Q: The target is a diguanylate cyclase from Gammaproteobacteria.

Target sequence: MADLDFFKQINDTHGHFIGDKVLIHFSQTVKSLLSESDLFGRVGGEEFAILLPNTDLEDAFQLADSIRQAISNTVLELEGKAVSYTVSLGVEASEPEDQVIDELFKRADLKLYGAKDNGRDRVEK

Starting binder: MSKEEKIEVLREFLKIFKKNLGKAEEEGDEEEVEDYKRFIEGLEEAIEKLEDSDIPFVIIYIRLLRIKIQ

Predicted complex (target, then binder):
Amino acid sequence: MADLDFFKQINDTHGHFIGDKVLIHFSQTVKSLLSESDLFGRVGGEEFAILLPNTDLEDAFQLADSIRQAISNTVLELEGKAVSYTVSLGVEASEPEDQVIDELFKRADLKLYGAKDNGRDRVEK
Amino acid sequence: MSKEEKIEVLREFLKIFKKNLGKAEEEGDEEEVEDYKRFIEGLEEAIEKLEDSDIPFVIIYIRLLRIKIQ
Repeated sequence: MADLDFFKQINDTHGHFIGDKVLIHFSQTVKSLLSESDLFGRVGGEEFAILLPNTDLEDAFQLADSIRQAISNTVLELEGKAVSYTVSLGVEASEPEDQVIDELFKRADLKLYGAKDNGRDRVEK
Repeated sequence: MSKEEKIEVLREFLKIFKKNLGKAEEEGDEEEVEDYKRFIEGLEEAIEKLEDSDIPFVIIYIRLLRIKIQ
């Protein structure tokens, strides 16, 4: 299965229109909750990242929860169909929080290696 | 996280966005190209600031799940 093709599987089953509209709604919802200094971009097929400079963990968590709720509370009416979706969000701070730091490295490793070529080089663990 | 570790994380994101910029340019998606250029500039600025002083940041990773239709 191609993870980059998650929207392809939806589009193949229900047409490109629904997948495209979900992506548009998701992007608009996220952008409406960000400030000008925040960075938002796609890192994979169904995966996105937000970089929040000069933001503490509590404010970032509240933002992530606001995004989650806004998406979870939305039902799109597309071509006579009710379309809803959910997201999973992980919040990782650059400042020392033992549990958060571990999750940051773990998730950063997963995404970086998933986006790299096959020539991945790692220090022996 | 040390300042050097923060910079390394941002540089790996920079690699990802530069690759995605190239794809967007090949596909002729002008809106996506401008988005990636803006993100790359922002990342480069954040790295420069980290070289001068230790700046906190937070990253939110988002994965789209379970689309339900009717």

A: Every structure here is computed rather than measured, as is every verdict on whether an edit helps binding.

Q: What does changing the binder's valine 58 to alanine do?

A: Predicted binding is improved, and this becomes the incumbent. Both residues form a backbone hydrogen bond with target Leu52. Valine touches the target's Ala60 and Ala93, whereas alanine nestles against Leu52, Thr55 and Ala93. A smaller side chain may seat the binder's strand better.

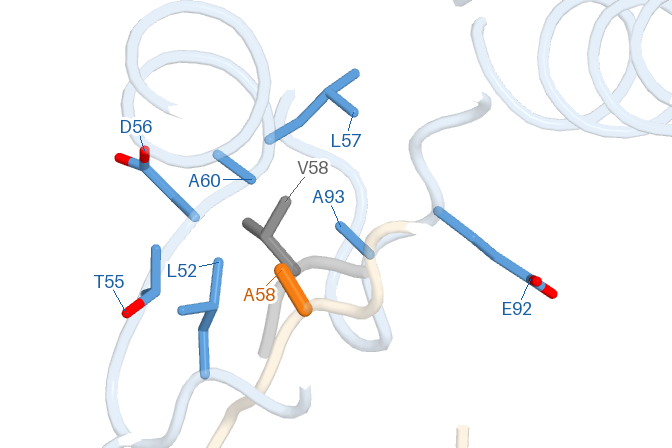
Valine 58 to alanine near target Leu52, Thr55 and Ala93, with the old side chain gray, the new one orange and target residues blue. Dashes in these pictures mark polar contacts in a single prediction; the text goes by what most predictions agree on, which may be fewer bonds.

Q: And lysine 68 to tyrosine, along that strand?

A: The design is predicted to bind worse. Tyrosine keeps the backbone bond to target Ser84 and adds packing there, but binder Lys6 loses its distant salt bridge to target Glu95. The local contacts don't explain the decline.

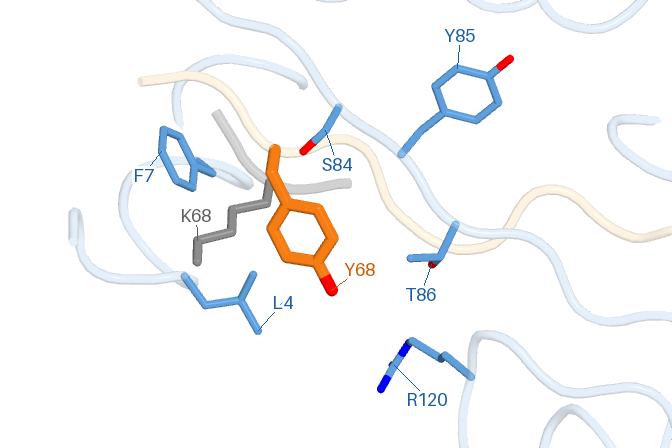
Lysine 68 to tyrosine beside target Ser84.

Q: What about leucine 43 to proline, in the second helix?

A: It is less likely to bind, by the model. Either residue touches target Leu39, but proline lacks a backbone amide hydrogen and may distort the helix.

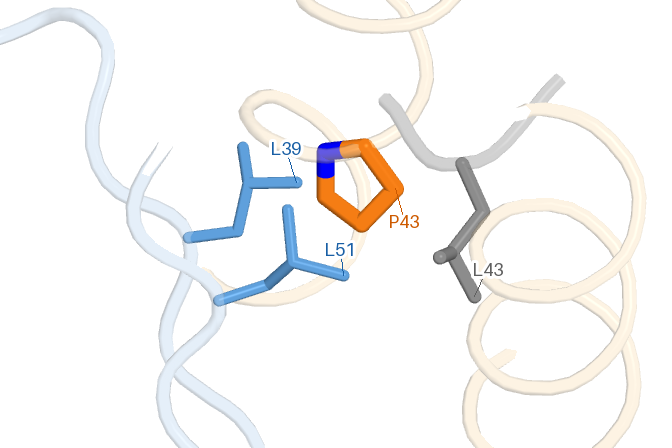
Leucine 43 to proline near target Leu39 and Leu51.

Q: Phenylalanine 39 to leucine, in the same helix?

A: Predicted binding is essentially unchanged, so the incumbent stays. Leucine gives up target Gly41 but still covers the target's Leu39 and Phe40, apparently enough hydrophobic contact.

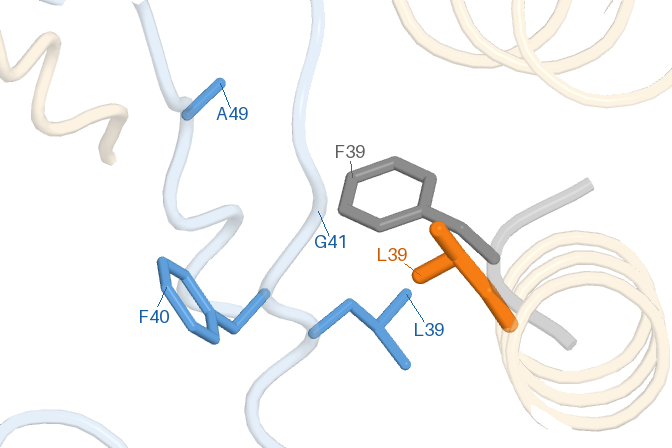
Phenylalanine 39 to leucine by target Leu39, Phe40 and Gly41.

Q: How does phenylalanine 17 to tyrosine fare, in the first helix?

A: Predicted binding is reduced. The ring still meets target Gly41 and Val43 but loses Arg42. The added hydroxyl gains no hydrogen bond to the target and may fit poorly.

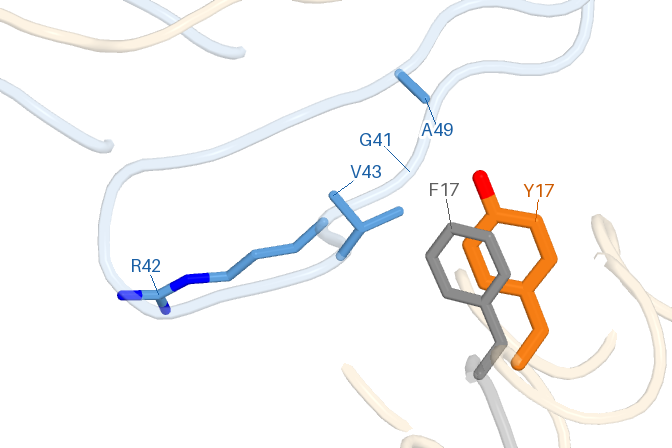
Phenylalanine 17 to tyrosine near target Gly41, Arg42 and Val43.

Q: And lysine 68 to valine?

A: The model makes this less likely to bind. The backbone bond to target Ser84 persists, while binder Lys6 again loses target Glu95. Both replacements remove a positive charge, which may matter, although lysine shows no salt bridge here.

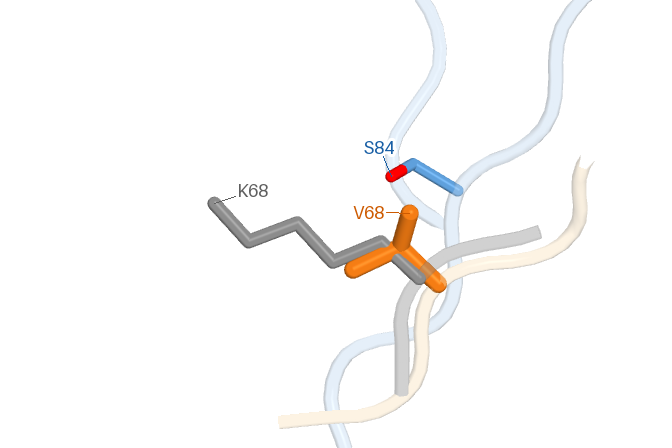
Lysine 68 to valine beside target Ser84.

Q: What happens with alanine 58 to glycine?

A: It is predicted to bind worse. Glycine adds a backbone bond to target Thr55 but loses alanine's packing against Leu52, Thr55 and Ala93. One methyl group seems to fill this space without crowding it.

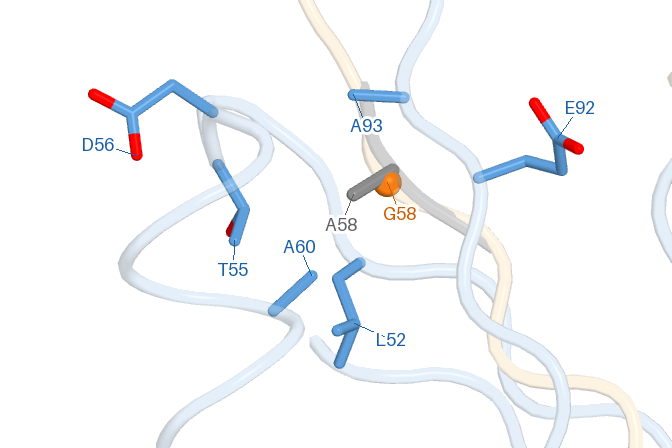
Alanine 58 to glycine among target Leu52, Thr55 and Ala93.

Q: Isoleucine 67 to leucine, near the strand's end?

A: Predicted binding drops. Leucine retains target Ile10 and Val83 but loses Phe6. Since the two side chains are equal in size, shape probably matters in this hydrophobic pocket.

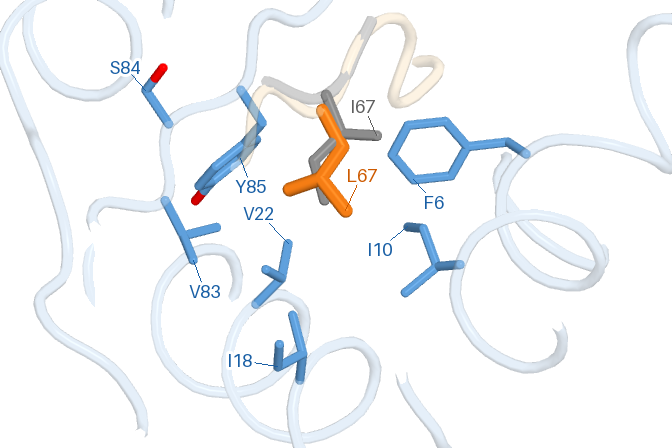
Isoleucine 67 to leucine near target Phe6, Ile10 and Val83.

Q: What about tyrosine 36 to alanine, in the second helix?

A: This is more likely to bind, by the model, and becomes the incumbent. Tyrosine leans on target Arg42, whereas alanine has no lasting contact with the target. Contacts alone don't explain the gain; alanine may relieve crowding or steady the helix.

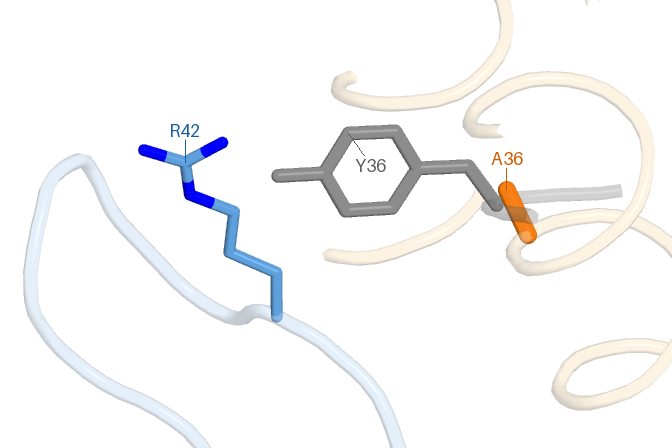
Tyrosine 36 to alanine near target Arg42.

Q: And leucine 65 to proline, within the strand?

A: Predicted binding holds about level, and the incumbent stands. The backbone bond to target Thr86 disappears, and packing shifts from Val87 and Ser88 to Thr86 and Val87. The strand's many other bonds may cushion the loss.

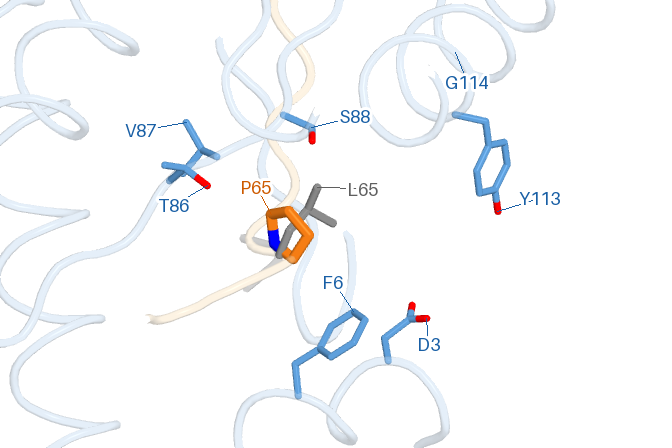
Leucine 65 to proline along target Thr86, Val87 and Ser88.

Q: Glutamine 70 to glutamate, at the binder's tip?

A: It is predicted to bind about as well, so it isn't kept. Both residues hold target Ala82 through the backbone, leaving the new charge without a partner.

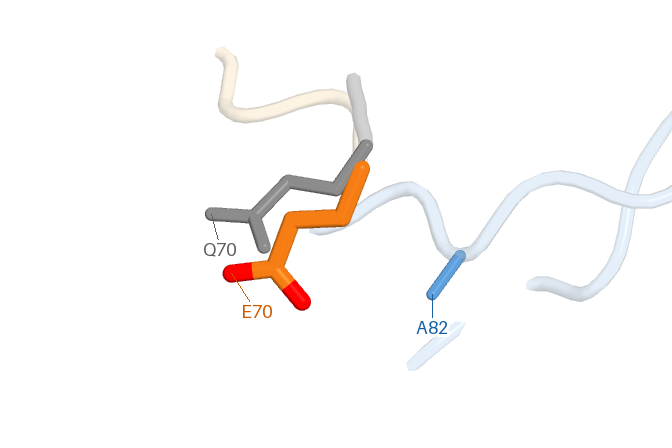
Glutamine 70 to glutamate beside target Ala82.

Q: And glutamine 70 to isoleucine?

A: Predicted binding is much the same, and the incumbent remains. Isoleucine keeps that backbone bond and adds packing on target Ala82, suggesting the side chain matters little here.

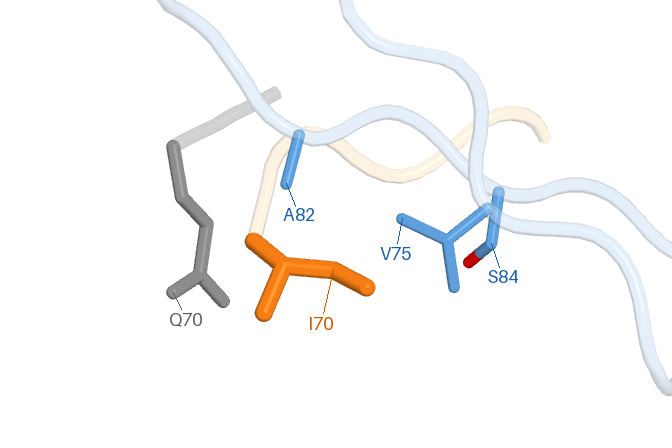
Glutamine 70 to isoleucine near target Val75, Ala82 and Ser84.

Q: How about isoleucine 67 to methionine?

A: It is about as likely to bind, by the model, and is set aside. In this incumbent, isoleucine touches target Phe6, Ile10, Val22 and Tyr85; methionine trades Phe6 for Val83. Leucine also loses Phe6, so methionine's flexible reach may compensate where leucine cannot.

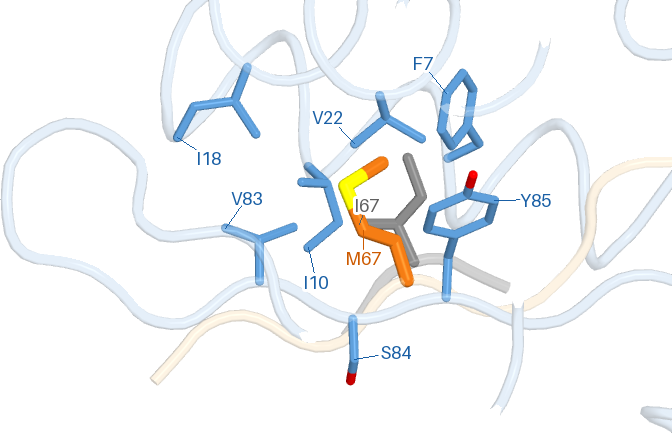
Isoleucine 67 to methionine among target Ile10, Val22, Val83 and Tyr85.

Q: What does leucine 43 to histidine do?

A: The design is predicted to bind far worse. Leucine only grazes target Leu39 and Leu51, while histidine presses on Leu39. Binder Phe17 and Asn20 both lose their contacts with target Arg42. As with proline, the cause may be disturbed helix packing, here from a polar ring.

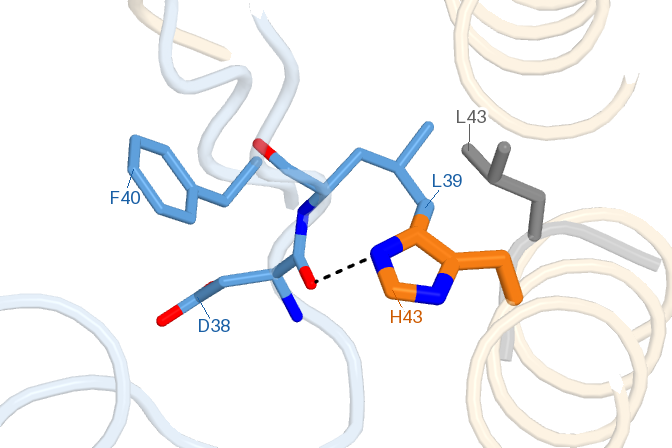
Leucine 43 to histidine near target Asp38, Leu39 and Phe40, with the old binder laid onto the new pose.

Q: And isoleucine 62 to glycine, in mid-strand?

A: Predicted binding is reduced. The backbone bond to target Phe48 survives, but packing against Phe26, Ile50, Val87 and Leu89 vanishes, probably leaving a hydrophobic cavity.

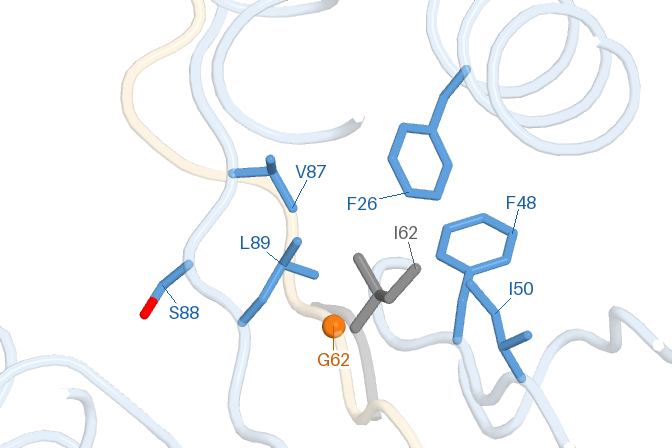
Isoleucine 62 to glycine amid target Phe26, Phe48, Ile50, Val87 and Leu89.

Q: What about proline 56 to threonine, in the loop before the strand?

A: It is predicted to bind far better and becomes the incumbent. Both residues form a backbone bond with target Asn54 and touch Glu95. Elsewhere, binder Asn20 gains a hydrogen bond to target Val43's backbone, binder Glu31 a salt bridge to target Lys31, and binder Glu32 contact with target Arg42. A less rigid loop may let the helices settle.

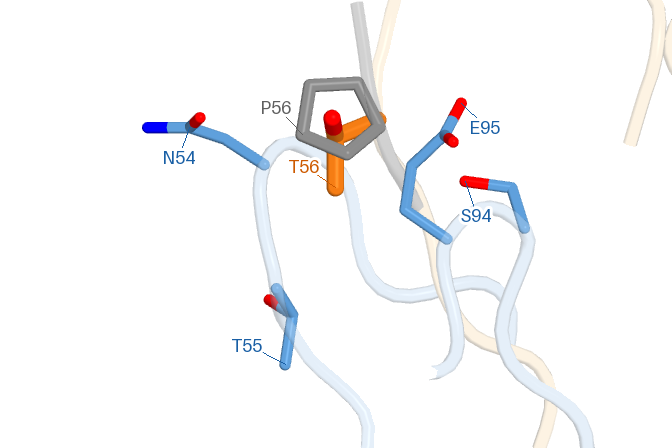
Proline 56 to threonine near target Asn54 and Glu95.

Q: Which design is best overall?

A: The one combining valine 58 to alanine, tyrosine 36 to alanine and proline 56 to threonine. It is predicted to bind far better than the start, with a confidently modelled interface.

Its sequence: MSKEEKIEVLREFLKIFKKNLGKAEEEGDEEEVEDAKRFIEGLEEAIEKLEDSDITFAIIYIRLLRIKIQ

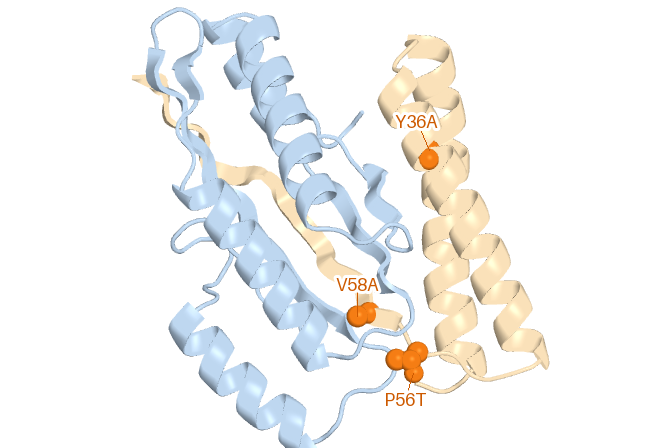
The final complex, with the target pale blue, the binder pale orange and side chains that differ from the start as orange spheres.

Q: What does this target want from a binder?

A: The predictions favor a long strand, binder residues 57 to 70, hydrogen-bonded between two target strands. Its hydrophobic side chains fill the target's interior: Ile60 against Ile50 and Leu63, Ile62 against Phe26 and Leu89, and Leu64 against Phe7 and Phe48. Binder Arg63 pairs with target Glu47, while binder Phe13, Phe17 and Phe39 cover the target's surface from Leu39 to Val43.

On the binder, the model prefers alanine at 36 and 58, threonine over proline at 56, leucine at 43, lysine at 68, and isoleucine or methionine at 67. It tolerates leucine at 39, proline at 65, and glutamate or isoleucine at 70. It disfavors glycine at 58 or 62, tyrosine at 17, leucine at 67, tyrosine or valine at 68, and proline or especially histidine at 43.